# Editing a minibinder against a phage protein

Our starting design was a helical minibinder of 63 residues, which sat with its second and third helices against the target, a phage protein. All the structures and binding outcomes here were computed rather than measured.

Target sequence: MELTINDKDYKFIFGYGFLKELNKKNKINAQGIAVNAGIEAVATNLASGDIETLVDTLRIANATETPRVSEKALAQFIEENGADELFDDVFEELKKSAFTKKKVTGILERMEA

Starting design: DDEDDRELRENRRTIRRRVKKQLAAGYSLEEILSDAFVFLLINSPPEQIQKNLDFAAEVLLSQ

Computed backbone of the complex, before any changes:
């Protein structure tokens, strides 16, 4: 996935590094049962239209790439262009990534049930 | 107040039902907590999520 913001091209990779960073930020523990819930948190919050999650997800996917995109640059891009296409693009990436597609598909099915 | 208390009771009733059904169906502890977390992200105030996850785990471990 790529975006052009202020004449700079930014890349977003939804690979193993992306998965690892999501799970570092989204560990749940309840009564000693630990779950890496990074995909759960992202997919559910994106489906609810959470723009903070959208920005965070994009920055995590960009963290392995150069140049790095700022939170401010993403916020300005969303202000100027809207967020709807970004949500759609991120969901398409999550549905096709070998590291996320199984959980994302399952989460979306559970939300519909 | 009464509306917050009602929301808490409704969410916990749903969690108890889902946890018991999924245990009977043979889902793992991690899968059951993952499902509870997704439900709570949609239906619970953010400040109540951990408390309700702890409740889900209590139900799960008490079976």

One part of the interface lay along the target's strands, where binder Leu29, Leu33, Phe37, Leu53 and Leu61 covered a hydrophobic patch around target Ile28, Ile33 and Val35. The other lay on the target's helices, where binder Ser34 hydrogen-bonded to target Glu40, and binder Asp35 paired with target Arg110.

## Step 1: p.Glu31Trp and p.Leu53Trp

We began with two tryptophans. Binder Glu31, on helix 2, had no steady partner, while Leu53, on helix 3, rested against target Ile28. The predicted effect on binding, judged against the starting design, was a large reduction.

No reliable binding arrangement emerged. Tryptophan may have been too bulky for the leucine's place, though either edit could have been responsible.

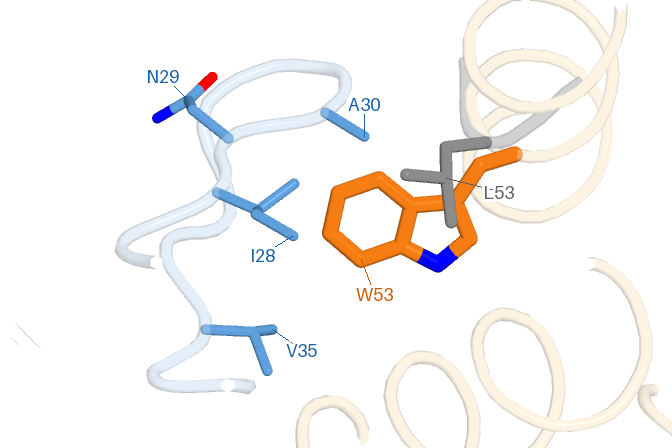
Here is p.Leu53Trp near target Ile28, Ala30 and Val35, with the old side chain gray, the new one orange and target residues blue. Dashes in these pictures mark polar contacts in a single prediction; some don't hold up in repeat predictions, and the text doesn't count them.

## Step 2: p.Asp35Asn

This edit removed the charge from binder Asp35, on helix 2, which formed a salt bridge with target Arg110. With it, the modelled complex seemed far more loosely bound.

The binder could not be placed with confidence. Asparagine is nearly the same size as aspartate, so the missing charge was the likely cause.

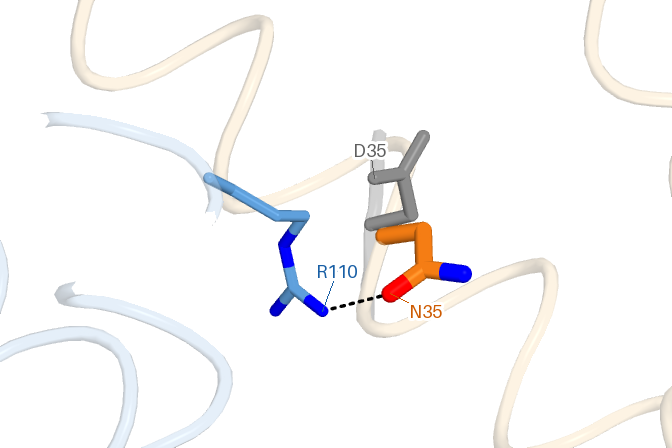
The edit p.Asp35Asn is shown beside target Arg110.

## Step 3: p.Ser34Glu and p.Val38Tyr

Two small residues on helix 2 grew larger: Ser34, hydrogen-bonded to target Glu40, and Val38, nestled against target Glu40 and Ile107. This binder was predicted to underperform the current lead badly.

Its placement was uncertain. Glutamate may have repelled target Glu40, and tyrosine may have crowded the site.

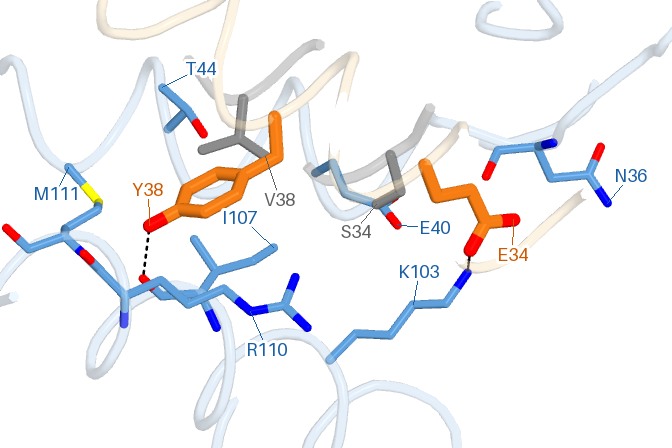
Here p.Ser34Glu and p.Val38Tyr appear with target Glu40, Thr44, Ile107 and Arg110.

## Step 4: p.Asp35Gln and p.Ile42Asn

Neutral amides replaced binder Asp35, the partner of target Arg110, and binder Ile42, which touched target Thr44 and Met111. For predicted binding, the pair was strongly detrimental.

No dependable complex was found. Giving up a charge pair, a nonpolar contact or both could explain that.

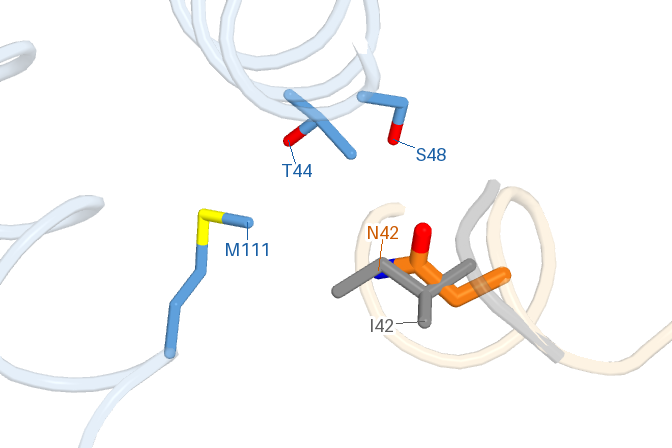
This view shows p.Ile42Asn with target Thr44, Ser48 and Met111.

## Step 5: p.Gln50Val and p.Asp54Ala

On helix 3, Gln50 hydrogen-bonded to the backbone of target Asn29, and Asp54 grazed target Asn29, Ala30 and Gln31. Both became nonpolar. The takeaway was that predicted binding deteriorated.

Val50 made no steady contact, although Ala54 gained a backbone hydrogen bond to target Gln31. Contacts on helix 2 shifted too, with Ser34 trading its bond to target Glu40 for one to the backbone of target Asn36. The gains apparently fell short of the losses, and the starting design remained the current lead.

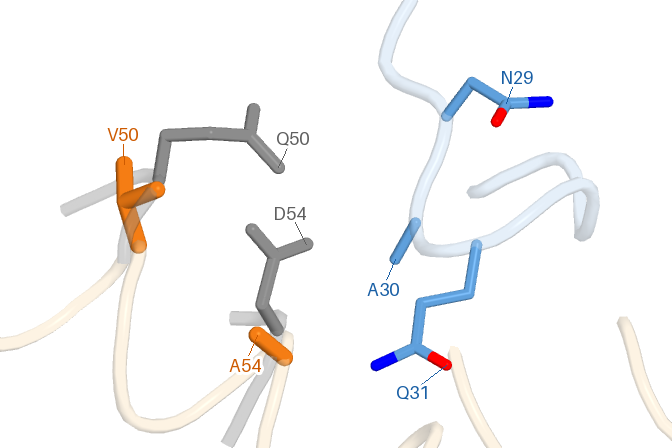
The edits p.Gln50Val and p.Asp54Ala are drawn with target Asn29, Ala30 and Gln31.

## Step 6: p.Glu58Arg and p.Leu60Ile

Farther along helix 3, Glu58 lay against target Gln31, and Leu60 only brushed target Ile33. One edit reversed a charge and the other moved a branch point. Between the current lead and this variant, the better predicted binder was the variant.

Arg58 kept the contact with target Gln31, Ile60 settled onto target Ile33, and binder Leu33 now reached target Ala30. Fuller coverage of the strands may have helped, though neither edit was tested alone. Both were carried forward.

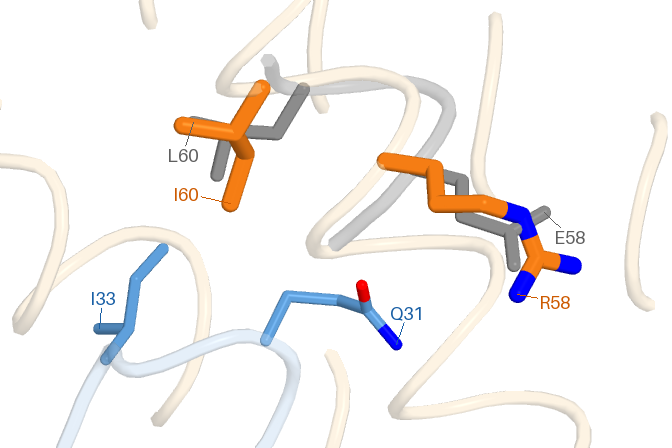
Here are p.Glu58Arg and p.Leu60Ile with target Gln31 and Ile33.

## Step 7: p.Ile42Arg and p.Ala57Gly

Arginine replaced binder Ile42, which touched target Thr44 and Met111, and glycine replaced binder Ala57, which touched target Ala30 and Gln31. The computed effect on binding, against the current lead, was an improvement.

Arg42 kept both partners, plausibly through the nonpolar stretch of its long side chain, while Gly57 made only glancing contact. These contacts do not explain the gain. Both edits joined the current lead.

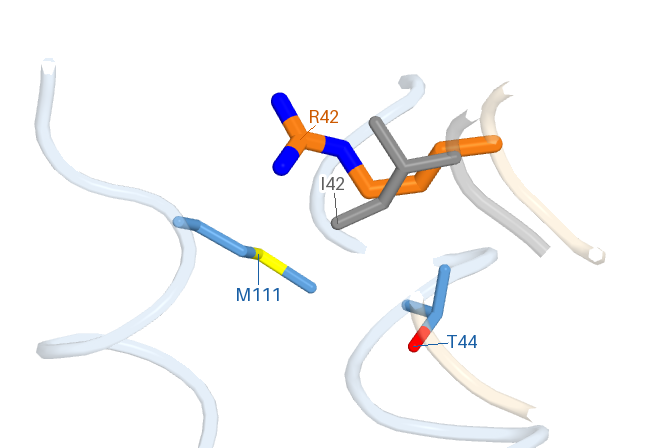
The edit p.Ile42Arg appears with target Thr44 and Met111.

## Step 8: p.Asp35Asn and p.Leu40Ala

This step neutralized binder Asp35, opposite target Arg110, and shortened binder Leu40, which had no steady target contact. The modelled complex seemed much more loosely bound.

Asn35 still touched target Arg110, with a hydrogen bond in place of the salt bridge. Ala40 found no partner, and binder Leu61 lost target Ile33. The missing charge probably contributed, and the shorter side chain may have unsettled the binder's fold.

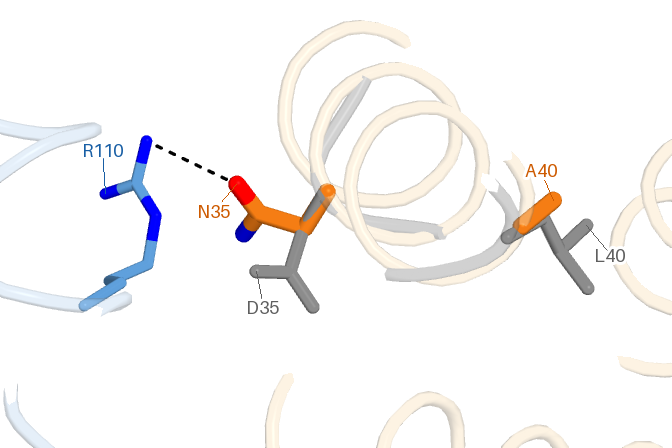
This view shows p.Asp35Asn and p.Leu40Ala with target Arg110.

## Step 9: p.Leu29Lys

Lysine replaced Leu29, which sat on helix 2 against target Ile33. The binder bearing this edit outperformed the current lead in the prediction.

Lys29 still lay against target Ile33, so the contacts offer no clear reason. Lysine can lend its carbon chain to a hydrophobic surface while leaving its charge in water, which may have suited this spot. The edit was kept.

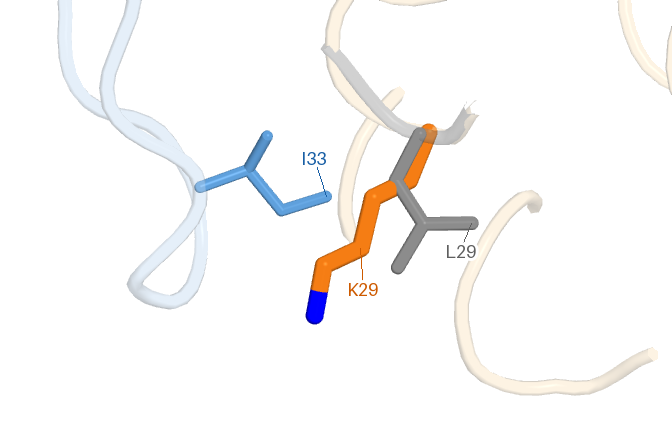
Here is p.Leu29Lys beside target Ile33.

## Step 10: p.Asp35Asn

The updated lead still had its salt bridge from Asp35 to target Arg110, and asparagine was tried here alone. As far as predicted binding went, it was detrimental.

Asn35 touched and hydrogen-bonded to target Arg110, and binder Arg18 no longer sat close to that like charge. Even so, a neutral hydrogen bond appeared to be a poor substitute for the charge pair.

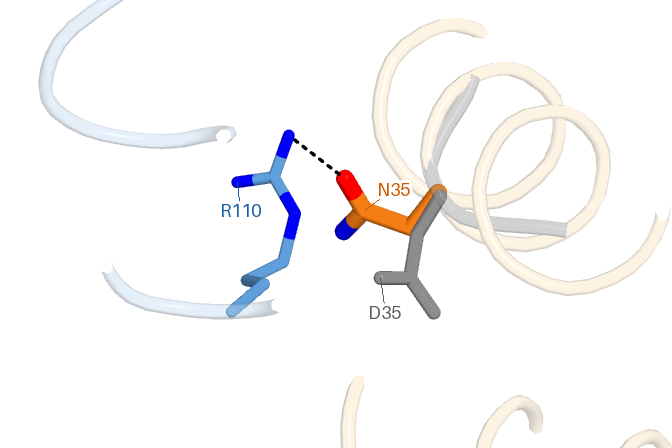
Target Arg110 is drawn alongside p.Asp35Asn.

## Step 11: p.Ser34Ala

This edit removed the hydroxyl of binder Ser34, which hydrogen-bonded to target Glu40. The upshot was that computed binding weakened.

Ala34 still touched target Glu40 but made no hydrogen bond. Binder Phe37 also lost that glutamate, and binder Val38 lost target Ile107, suggesting that the serine helped seat its neighbors.

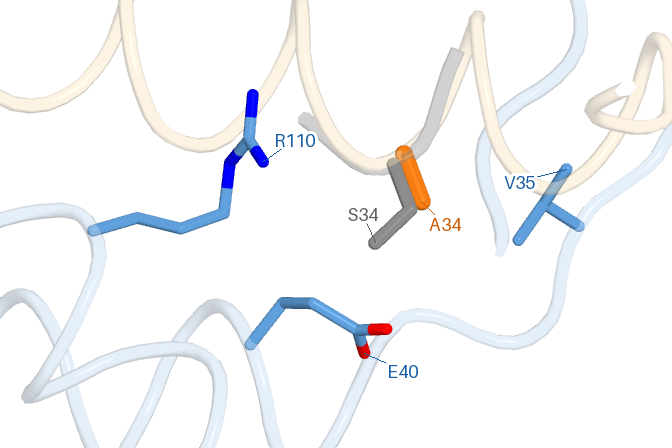
The edit p.Ser34Ala is shown with target Val35, Glu40 and Arg110.

## Step 12: p.Arg9Lys and p.Asp35Asn

Arg9, on helix 1 and without a steady target contact, became lysine, while Asp35, paired with target Arg110, became asparagine. Of the two designs, the better predicted binder was the current lead.

Lys9 found no partner, and Asn35 scarcely reached target Arg110. Binder Ser34 and Val38 lost some packing as well. The absent negative charge was again the simplest explanation.

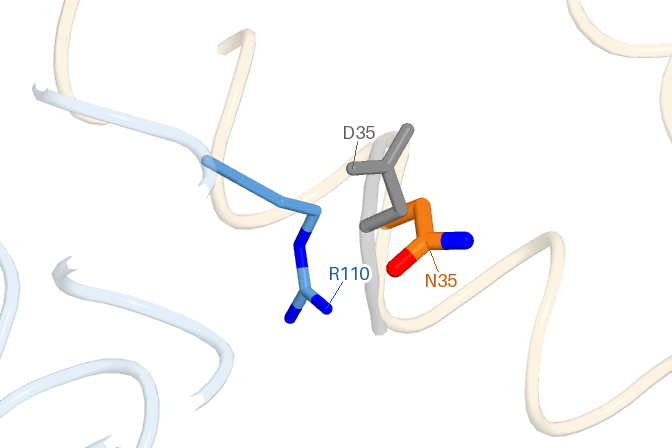
This close-up shows p.Asp35Asn and target Arg110.

## Step 13: p.Val38Leu and p.Leu41Tyr

Larger side chains replaced binder Val38, against target Glu40 and Ile107, and binder Leu41, against target Thr44. The expected effect on binding was a large reduction.

Leu38 touched target Ile107 and Arg110 but not Glu40. Tyr41 reached target Ala41, Thr44 and Asn45, hydrogen-bonding to the last. Despite those new contacts, the added bulk may have shifted helix 2, since Ser34 also lost its packing against target Glu40.

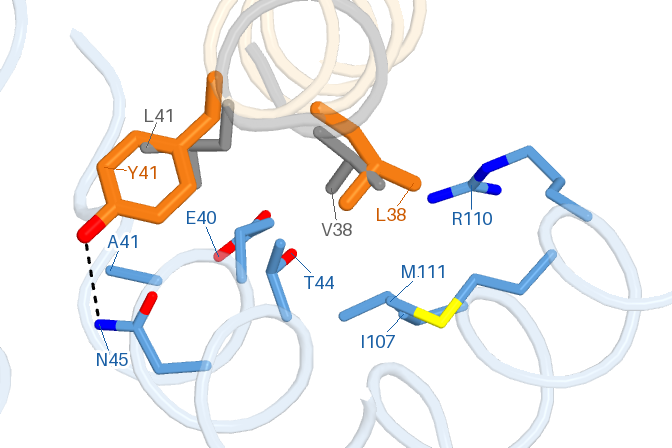
Here p.Val38Leu and p.Leu41Tyr appear among target Glu40, Thr44, Asn45, Ile107 and Arg110.

## Step 14: p.Leu33Gly and p.Gly57Asp

Binder Leu33, which touched target Ile28, Ala30, Ile33 and Val35, lost its side chain. Binder Gly57, which skimmed target Ala30, Gln31 and Ile33, gained a charged one. The modelled complex seemed far more loosely bound.

No trustworthy arrangement remained. Glycine may have hollowed out the hydrophobic interface, and aspartate may have been costly to bury beside it.

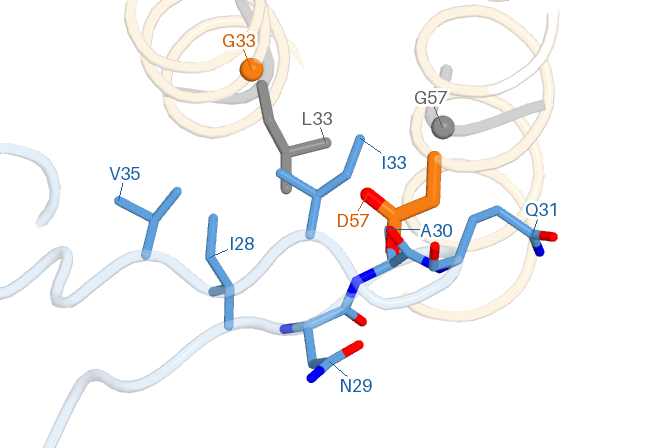
The p.Leu33Gly and p.Gly57Asp variant is laid onto the earlier design's pose, with target Ile28, Ala30, Gln31, Ile33 and Val35.

## Step 15: p.Glu30Gln and p.Ser34Ala

On helix 2, these edits changed Glu30, resting on target Val35, and Ser34, bonded to target Glu40. The resulting binder was predicted to underperform the current lead.

Gln30 kept its contact, while the losses matched those of p.Ser34Ala alone. That pointed to the missing hydroxyl as the likely cause.

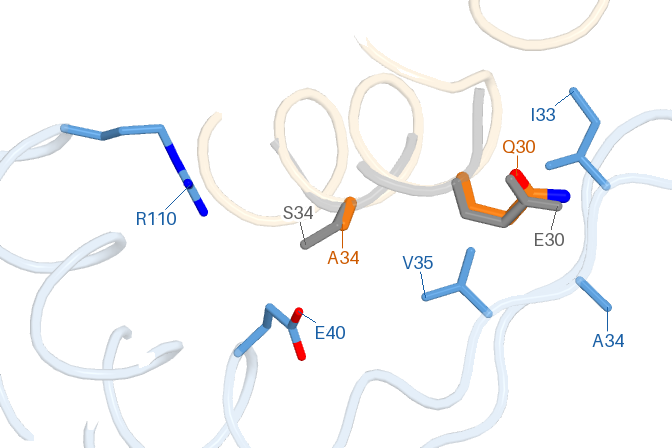
The edits p.Glu30Gln and p.Ser34Ala are drawn with target Val35, Glu40 and Arg110.

## Step 16: p.Val38Asn

A polar side chain replaced binder Val38, next to target Glu40 and Ile107. For computed binding, this was highly detrimental.

Asn38 kept target Glu40 and hydrogen-bonded to target Thr44, but lost target Ile107. Binder Phe37 also lost target Glu40. The new bond probably could not repay the cost of burying an amide and surrendering a hydrophobic contact.

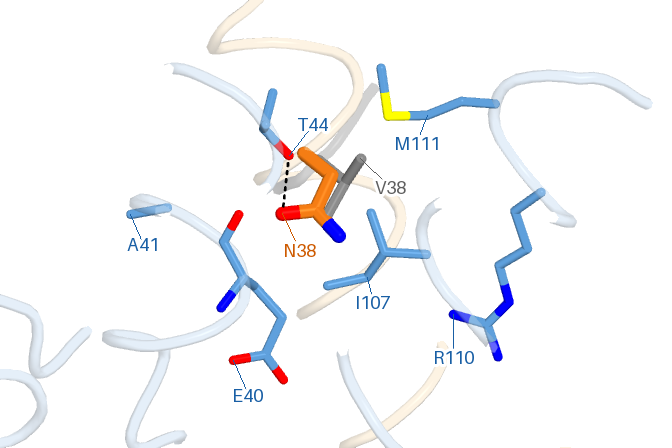
Here is p.Val38Asn among target Glu40, Thr44, Ile107 and Met111.

## Step 17: p.Asp54Glu

Binder Asp54, in faint contact with target Asn29, Ala30 and Gln31, was lengthened by one carbon. Between the current lead and this variant, neither was clearly the better predicted binder.

Glu54 lay against target Ala30 and hydrogen-bonded to the backbone and side chain of target Gln31. Perhaps these bonds merely replaced bonds to water. The edit was not kept.

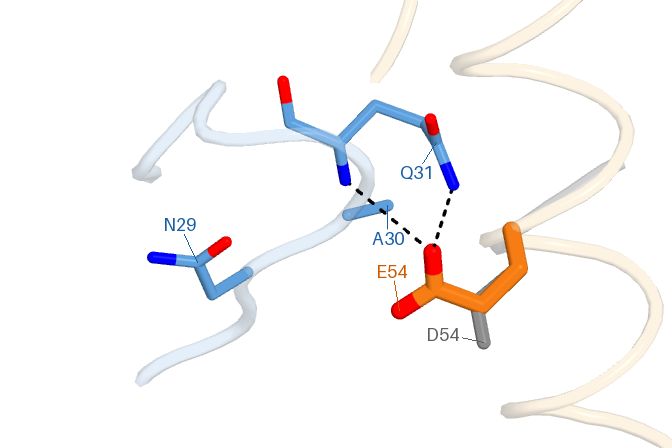
The edit p.Asp54Glu appears with target Asn29, Ala30 and Gln31.

## What this target wants from a binder

The best design overall came from step 9 and carried p.Leu29Lys, p.Ile42Arg, p.Ala57Gly, p.Glu58Arg and p.Leu60Ile. It was predicted to bind far better than the start, with a confidently modelled interface.

Final design: DDEDDRELRENRRTIRRRVKKQLAAGYSKEEILSDAFVFLLRNSPPEQIQKNLDFAGRVILSQ

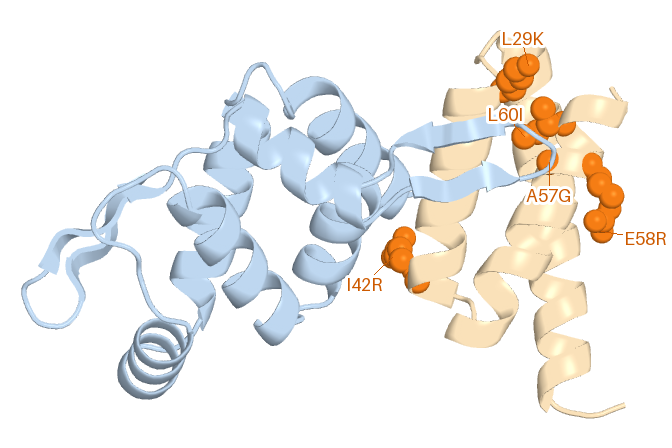
The whole final complex shows the target in pale blue, the binder in pale orange and the side chains that differ from the start as orange spheres.

Against the target's helices, the predictions favored a negative charge at binder position 35 for target Arg110, a small hydroxyl-bearing residue at 34 for target Glu40, and a compact hydrophobic one at 38 for target Ile107. Single edits supported all three.

Against the strands, they favored designs with a hydrophobic face of binder Leu33, Phe37, Leu53, Ile60 and Leu61, although none of these was tested alone. Long, positively charged side chains suited binder position 29 and, within paired edits, 42 and 58.

The predictions argued against neutralizing binder Asp35, removing the Ser34 hydroxyl or putting an amide at 38. Paired edits also cautioned against extra bulk at 38, 41 or 53, and against stripping Leu33 while adding a charge at 57. New hydrogen bonds did not improve predicted binding in any step that made them, whereas every favored step kept the existing polar anchors and the hydrophobic face.